The target is an ArsR/SmtB family transcription factor from Treponema, possibly a single domain of it: MSLENAATLIVHPGKELEKLNALASAPRIAILSLLKNKDLNINEIASRLDLPRSSAATNVAILEEAGLVHVEYKRAKKGLQKRCSLAFEKILIEF

The starting nanobody, numbered sequentially along its chain: QVQLVESGGGLVQAGDSLRLSCAASGRIPGLTALGWFRQAPGKERERVASINILEDSTDYADSVKGRFTISRDNAKRTLYLQMNTLKPEDTAVYYCAARAFGGRTYWGQGTQVTVSS

Co-folded model of the target and the binder:
């Protein structure tokens, strides 16, 4: 259960197909890999992976909807920053 | 078709510095790695320096550690190789390379670096 172990996300394929679908994308896997042990905003993600900003934003939204990425607004000197981070350390697929 | 273009090569004397640049003609979406390779006459192409974009790490051939520095300007989509304390054995054609997710590798045409004694 993700609340008991925020580091491990348990996926039951029959119940959580959306999570599996979100993983089945090269750019989305690259975004998840990039976010390992760090948080980044959309512009940083796009710049690092040489993606159009709109593509990075769309893919992050898909990952957030699937519960794989956590998005927080953090106050900074230039206003609110949208910070993206992994919602897990490990994914366990349980049939 | 995206092309990589190297610049900054030339003829220099031992001990000199050069900075190579590599620019892409367009986006390489899903970029995962960047690198510099070199090939001297009669030798196999060898890795000189690389950036793993996903792990945010760099790697260098032992022969260039401490002398060469790889870096990337993400905003300009340009890869650099700063080459200090050049030696005659650094003489080669230098190629930049980019790898995108899915395994495709893009290569530049190369720029000649010649280091005289």
């Amino acid at each position: 259960m993700s609340l008991e172990n925020a580091a491990t996300l348990i996926v039951h394929p029959g119940k959580e197909l959306e999570k599996l679908n979100a993983l089945a994308s090269a750019p989305r896997i690259a975004i998840l890999s990039l976010l390992k042990n760090k948080d980044l905003n959309i512009n940083e993600i796009a710049s690092r992976l040489d993606l159009p900003r709109s593509s990075a934003a769309t893919n992050v939204a898909i990952l957030e909807e699937a519960g794989l990425v956590h998005v927080e607004y953090k106050r900074a000197k230039k206003g609110l920053q949208k910070r993206c981070s992994l919602a897990f350390e490990k994914i366990l697929i349980e049939f | 078709q995206v092309q990589l273009v190297e610049s900054g090569g030339g003829l220099v004397q031992a001990g000199d510095s050069l900075r190579l640049s590599c620019a892409a003609s367009g986006r390489i979406p899903g970029l995962t790695a960047l690198g510099w390779f070199r090939q001297a006459p009669g030798k196999e192409r060898e890795r000189v320096a690389s950036i793993n974009i996903l792990e945010d790490s760099t790697d260098y051939a032992d022969s260039v550690k401490g002398r060469f520095t790889i870096s990337r300007d993400n905003a300009k989509r340009t890869l650099y190789l700063q080459m200090n304390t050049l030696k005659p054995e650094d003489t080669a054609v230098y190629y930049c390379a980019a790898r995108a997710f899915g395994g495709r590798t893009y290569w530049g045409q190369g720029t000649q670096v010649t280091v005289s004694s």

Every structure here is a computed model of target and binder, and every binding outcome is a prediction from those models rather than a measurement.

Does Gly30Ile, in the binder's CDR1, favour or disfavour binding to the target?

Prediction: It strongly disfavours binding. In the starting design, Gly30 makes a backbone-to-backbone hydrogen bond with target Leu49, at the end of a helix. With isoleucine, the model finds no reliable binding position. Backbone pairing needs a close approach, which a branched side chain may obstruct. The starting design remains the parent sequence, the best so far and the base for the next mutation.

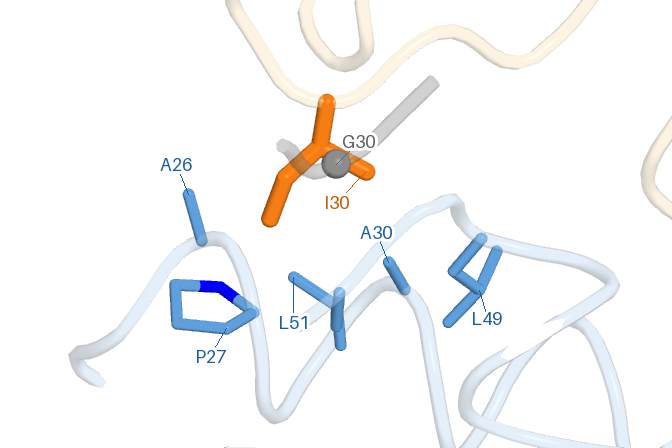
Gly30Ile beside target Ala26, Pro27, Ala30, Leu49 and Leu51, with the old side chain gray, the new one orange and target residues blue. The close-ups each come from a single predicted structure, whose polar contacts are dashed; the text follows the consensus of the predictions, so the two can differ.

What is the expected effect of Asp56Pro, in CDR2?

Prediction: It is expected to diminish binding greatly. Asp56 forms a salt bridge with target Arg48, and the proline variant cannot be placed with confidence. Proline removes the charge and constrains the loop's backbone, and either could be responsible. Asp56 stays.

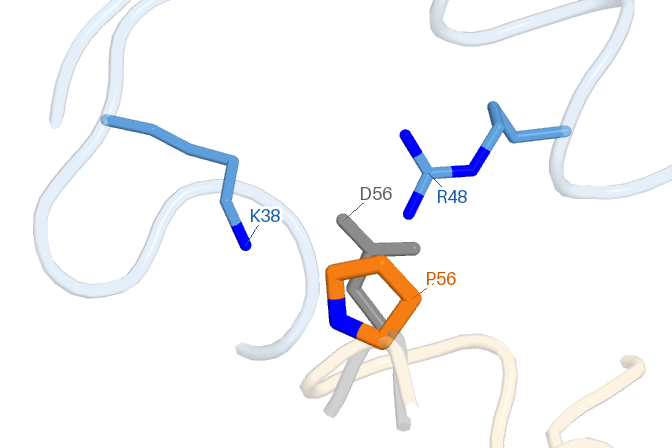
Asp56Pro with target Lys38 and Arg48.

Good or bad for binding: Gly30Ala, in CDR1?

Prediction: Very bad. Only a methyl group is added, yet the complex in which Gly30 bonds to target Leu49 gives way to an uncertain one. This suggests that the position has no room for a side chain, or needs a backbone shape that only glycine adopts easily. Gly30 is kept.

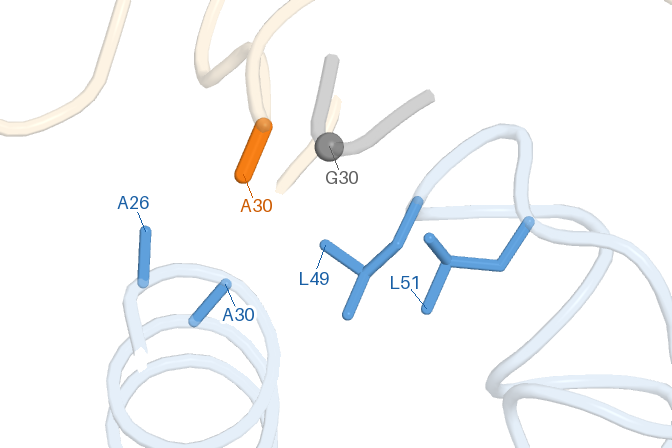
Gly30Ala with target Ala26, Ala30, Leu49 and Leu51.

Is a variant with Arg27Trp and Gly30Thr in CDR1, plus Leu54Thr in CDR2, likely to keep, gain or lose binding?

Prediction: It is likely to lose a great deal. In the parent sequence, Arg27 lies against target Asp50 and Pro52, forming a salt bridge with Asp50 and a hydrogen bond to the Leu51 backbone. Leu54 rests on target Ala30 and Ser33. No dependable complex emerges for the variant. Losing Gly30 may be enough, but this step cannot separate the mutations, and none is kept.

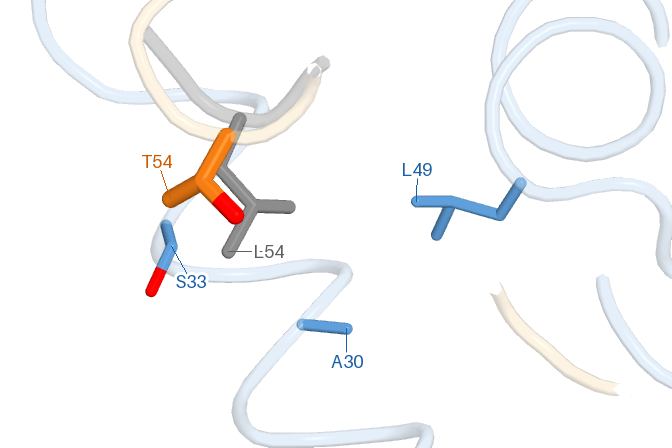
Leu54Thr, overlaid on the parent's pose, with target Ala30, Ser33 and Leu49.

Briefly, what does Gly103Asn, in CDR3, do to binding?

Prediction: It improves it. Neither residue makes lasting contact with the target, but nearby binder Phe101 gains contact with target Pro27. Asparagine is less flexible than glycine and may help position the loop, though the contacts do not establish that. This variant becomes the parent sequence.

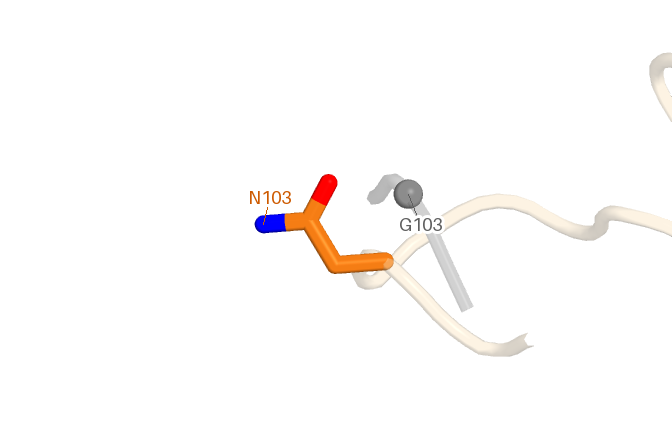
Gly103Asn, with no target residue close enough to be drawn.

Does Phe101His, in CDR3, favour or disfavour binding?

Prediction: It disfavours binding. Phe101 covers a nonpolar patch made of target Ala26, Pro27 and Leu51. Histidine keeps the first two but loses Leu51, and binder Leu54 loses its contact with target Ala30. A more polar ring probably suits this greasy surface less well. Phe101 stays.

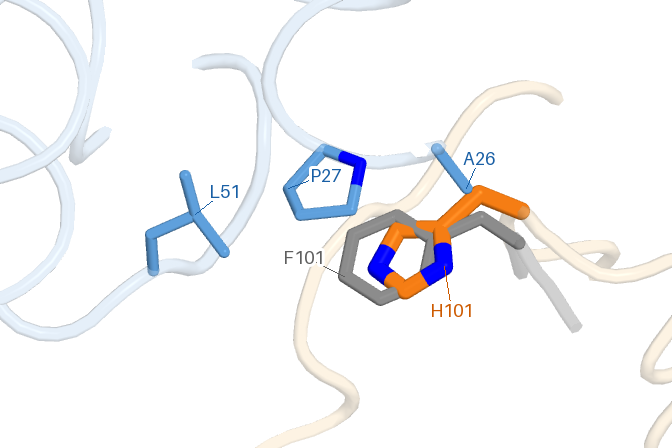
Phe101His with target Ala26, Pro27 and Leu51.

What effect should we expect from Ile28Ser, in CDR1?

Prediction: It is expected to enhance binding. Ile28 hydrogen-bonds to target Asp50 only through its own backbone. Serine sits against that loop residue and hydrogen-bonds to both its backbone and its side chain. Binder Arg27 meanwhile gives up its Asp50 contacts, salt bridge included, and its bond to target Leu51. A polar neighbour for Asp50 seems to be worth the trade, and Ser28 joins the parent sequence.

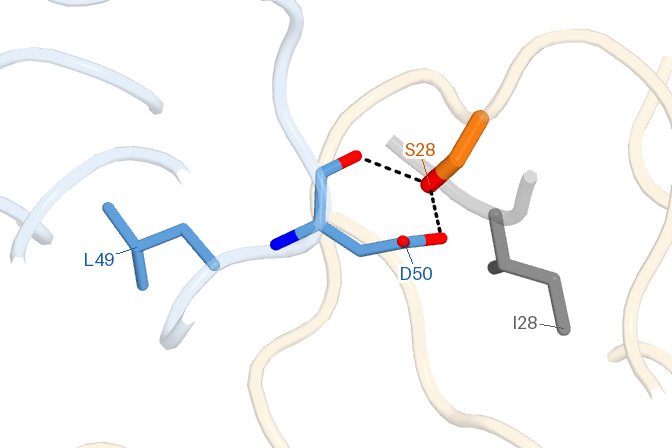
Ile28Ser with target Leu49 and Asp50.

Good or bad for binding: Ser28Ile in CDR1, together with Gly102Thr and Asn103Gly in CDR3?

Prediction: Very bad. The serine's hydrogen bonds to target Asp50 disappear, and isoleucine only grazes it. Binder Arg27 recovers its salt bridge with Asp50, bonds to its backbone and meets target Pro52, evidently without making up the loss. Positions 102 and 103 have no stable target contact before or after. Since both earlier gains are reversed, the cost of Thr102 itself is unknown. The parent sequence stands.

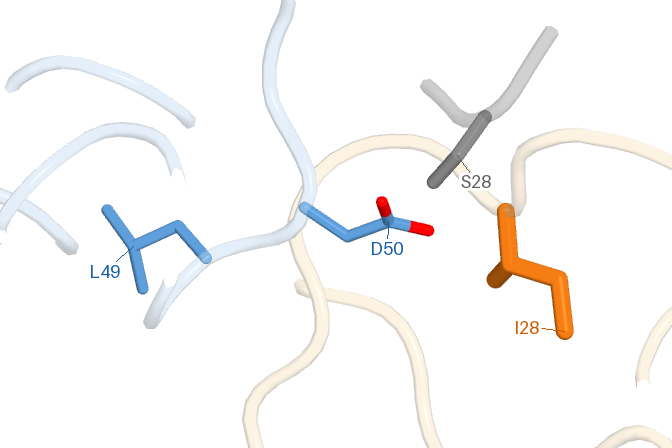
Ser28Ile with target Leu49 and Asp50.

Would Leu31Ser in CDR1, with Leu54Phe and Asp56Arg in CDR2, keep, gain or lose binding?

Prediction: It is likely to lose heavily. Leu31 pairs its backbone with target Leu49 and leans on Asp50, Leu54 lies on target Ala30 and Ser33, and Asp56 pairs with target Arg48. The variant settles into no trustworthy position. Lost packing, crowding against the helix and repulsion between arginines are all plausible, but none is tested alone. All three mutations are dropped.

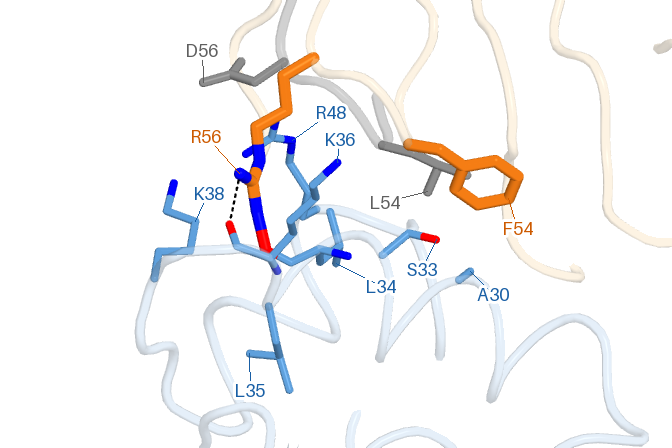
Leu54Phe and Asp56Arg with target Ala30, Ser33, Leu34, Lys38 and Arg48.

In short, how do Ser28Lys, Pro29Ile and Leu31Tyr, all in CDR1, affect binding?

Prediction: They improve it. Lys28 trades the serine's hydrogen bonds for broader contact along target Asp50, Leu51 and Pro52. Where Pro29 only brushes target Leu51, Ile29 pairs its backbone with that of Asp50, and binder Gly30 now does so too. Tyr31 preserves the leucine's backbone bond to target Leu49 and its contact with Asp50, while binder Phe101 loses touch with Leu51.

Unlike proline, isoleucine has a backbone NH to donate, which may help the loops pair. The credit nevertheless belongs to the group, and all three mutations enter the parent sequence.

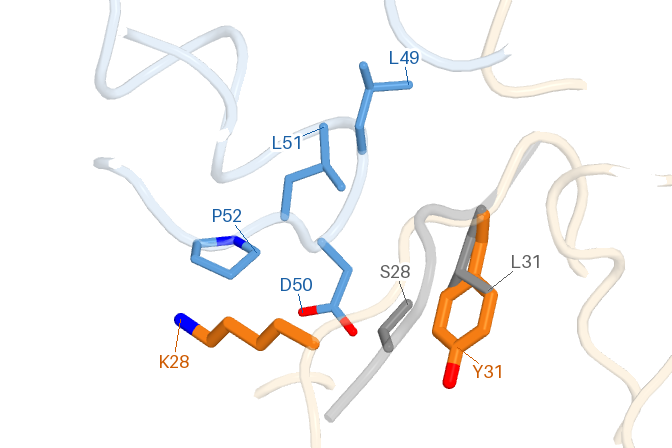
Ser28Lys and Leu31Tyr with target Leu49, Asp50, Leu51 and Pro52.

Do Gly30His and Tyr31Glu in CDR1, with Leu54Phe in CDR2, favour or disfavour binding?

Prediction: They strongly disfavour it. The parent's backbone bonds from Gly30 to target Asp50 and from Tyr31 to target Leu49, and Leu54's helix contact, give way to a complex too uncertain to interpret. Replacing Gly30 is again a suspect, and glutamate would also bring a negative charge near Asp50. Nothing is carried forward.

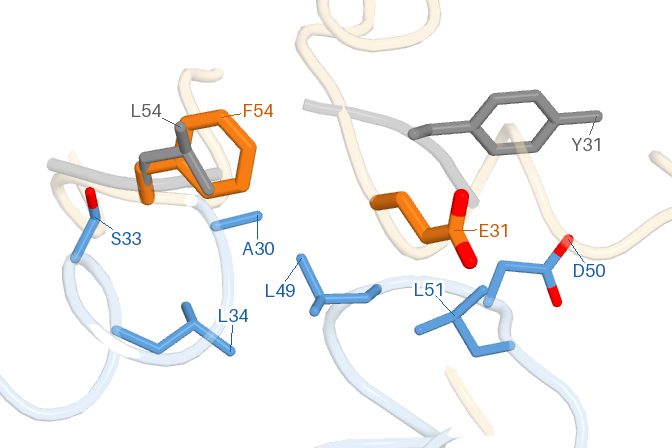
Leu54Phe and Tyr31Glu, overlaid on the parent's pose, with target Ala30, Ser33, Leu34, Leu49, Asp50 and Leu51.

What is expected of Gly30Asn and Tyr31His in CDR1, combined with Asp56Asn in CDR2?

Prediction: They are expected to diminish binding sharply. The model offers no convincing arrangement for this variant. In the parent sequence, Asp56 now only skims target Lys38 and Arg48, whereas Gly30 and Tyr31 hold the backbone pairing with target Asp50 and Leu49. That points toward CDR1 as the likelier cause, without proving it. The parent sequence is unchanged.

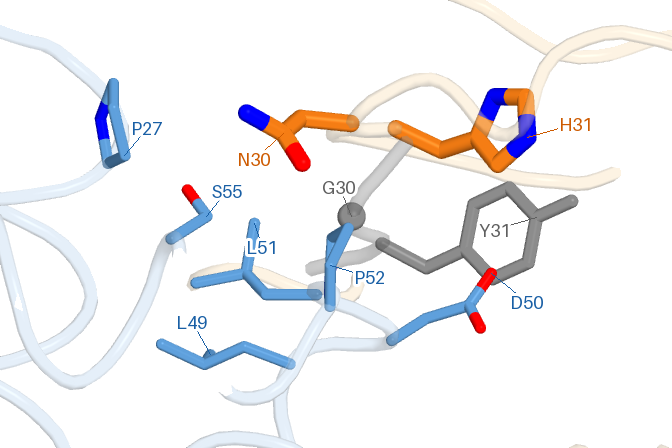
Gly30Asn and Tyr31His with target Pro27, Leu49, Asp50, Leu51 and Pro52.

Good or bad for binding: Phe101Glu, in CDR3?

Prediction: Very bad. In this parent sequence, Phe101 rests on target Ala26, Pro27 and Ala30. Glutamate still reaches Ala26 and Pro27 but loses Ala30. The larger cost is probably that of drawing a charge out of water onto a surface that offers it no partner. Phe101 is retained.

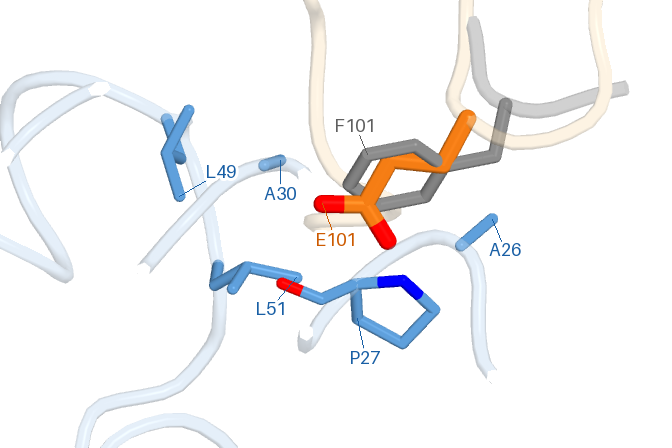
Phe101Glu with target Ala26, Pro27, Ala30, Leu49 and Leu51.

Should Ile29Thr and Tyr31His in CDR1, with Ile53Phe in CDR2, keep, gain or lose binding?

Prediction: The variant is likely to lose binding. Thr29 lacks the isoleucine's backbone bond to target Asp50 and merely grazes Asp50 and Leu51. His31 keeps the tyrosine's contacts, adding a hydrogen bond to the target Arg48 backbone and packing against Leu49. Phe53 also settles against Leu49, which Ile53 hardly reaches.

Binder Leu54 swaps its packing on target Ser33 for a backbone hydrogen bond, and framework Arg72 gains a bond to the target Ser47 backbone and a salt bridge with Asp50. The lost pairing at position 29 may matter, but the contacts do not clearly explain the decline. The mutations are discarded.

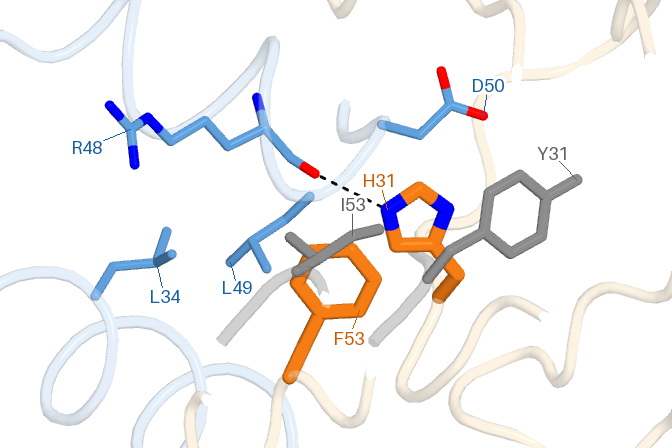
Tyr31His and Ile53Phe with target Leu34, Arg48, Leu49 and Asp50.

Briefly, what does Phe101Ile, in CDR3, mean for binding?

Prediction: No appreciable effect. Isoleucine covers target Ala26, Pro27 and Ala30 as phenylalanine does, and also reaches Leu51, while binder Ile29 loses its backbone bond to target Asp50. The patch appears to need a hydrophobic side chain, not necessarily a ring. With no clear gain, Phe101 stays.

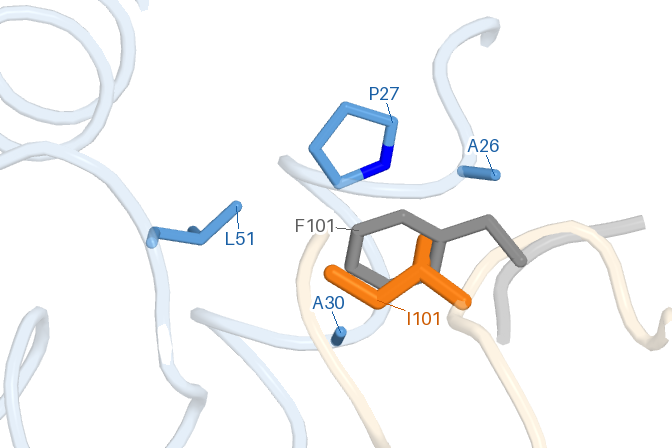
Phe101Ile with target Ala26, Pro27, Ala30 and Leu51.

Does Phe101Tyr, in CDR3, favour or disfavour binding?

Prediction: It disfavours binding. Tyrosine touches the same target residues, Ala26, Pro27 and Ala30, so the contacts do not account for the difference. Its hydroxyl may be poorly accommodated on a nonpolar surface, which would fit the results for histidine and glutamate. The parent sequence keeps Phe101.

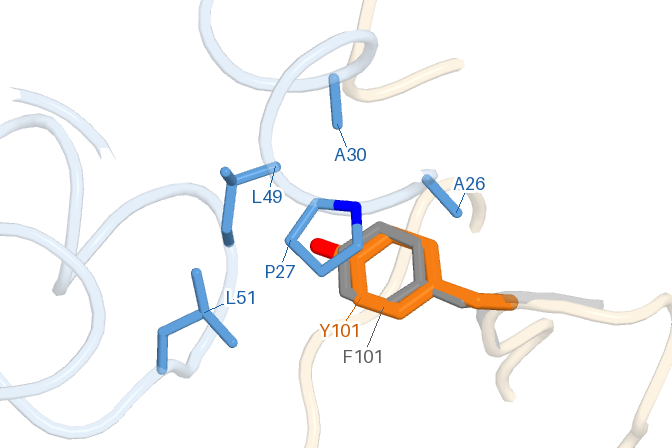
Phe101Tyr with target Ala26, Pro27, Ala30, Leu49 and Leu51.

What is the expected effect of Lys28Gln, in CDR1?

Prediction: It is expected to have essentially no effect. Glutamine lies along target Asp50, Leu51 and Pro52 just as lysine does, and adds a hydrogen bond to Asp50. A positive charge therefore seems unnecessary, since a long neutral polar side chain serves about as well. Lys28 remains.

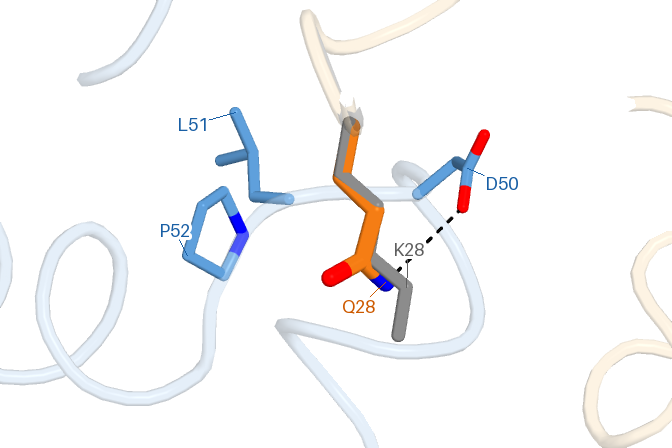
Lys28Gln with target Asp50, Leu51 and Pro52.

Good or bad for binding: Tyr31Ile, in CDR1?

Prediction: Neither good nor bad. Both residues pair their backbone with target Leu49 and lie against Asp50. The ring and hydroxyl appear dispensable when another bulky, largely nonpolar side chain takes their place. Tyr31 is kept.

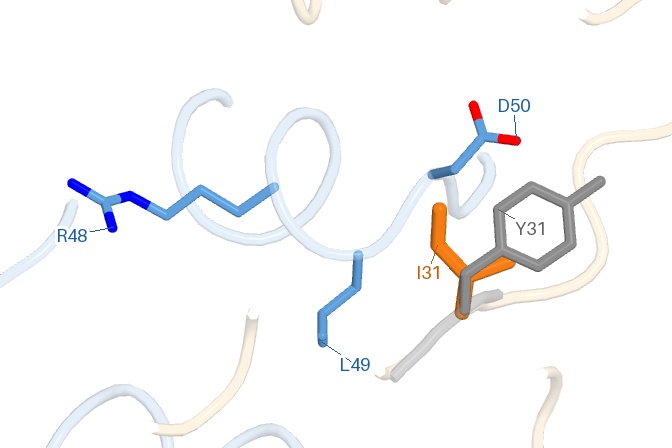
Tyr31Ile with target Arg48, Leu49 and Asp50.

The best design overall is the parent sequence carrying Lys28, Ile29, Tyr31 and Asn103. It is predicted to bind far better than the starting nanobody, and its interface is modelled with confidence.

Its sequence is: QVQLVESGGGLVQAGDSLRLSCAASGRKIGYTALGWFRQAPGKERERVASINILEDSTDYADSVKGRFTISRDNAKRTLYLQMNTLKPEDTAVYYCAARAFGNRTYWGQGTQVTVSS

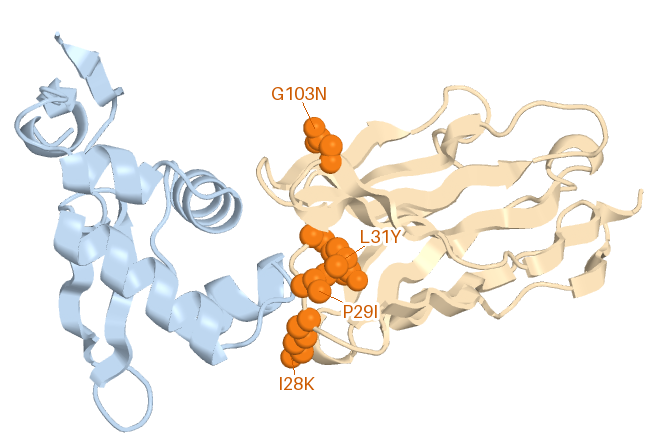
The whole final complex, with the target pale blue, the binder pale orange and the side chains that differ from the start as orange spheres.

What, then, does this target want from a binder? The predictions favour a CDR1 that pairs backbone to backbone with the end of a target helix and the loop after it, with binder positions 29 and 30 meeting Asp50 and position 31 meeting Leu49. They favour glycine at 30, where every variant with a replacement fares far worse. A polar side chain suits 28, with lysine and glutamine about equal. Isoleucine at 29 and tyrosine at 31 arrive as part of a group, and isoleucine also serves at 31.

At binder position 101, the predictions favour phenylalanine or isoleucine against target Ala26, Pro27 and Ala30, with Asn103 helping, apparently indirectly. Binder Leu54 rests on target Ala30 and Ser33, though it is never changed alone. The framework, whose roles are untested by mutation, adds Arg72 bonded to the target Arg48 backbone, Asn74 against Ser47, and Arg77 in a salt bridge with Asp50.

The predictions argue against any side chain at binder position 30, polar or charged groups at 101, and proline at 56. They also warn against choosing a design just because it adds contacts, since new ones do not reliably bring better modelled binding.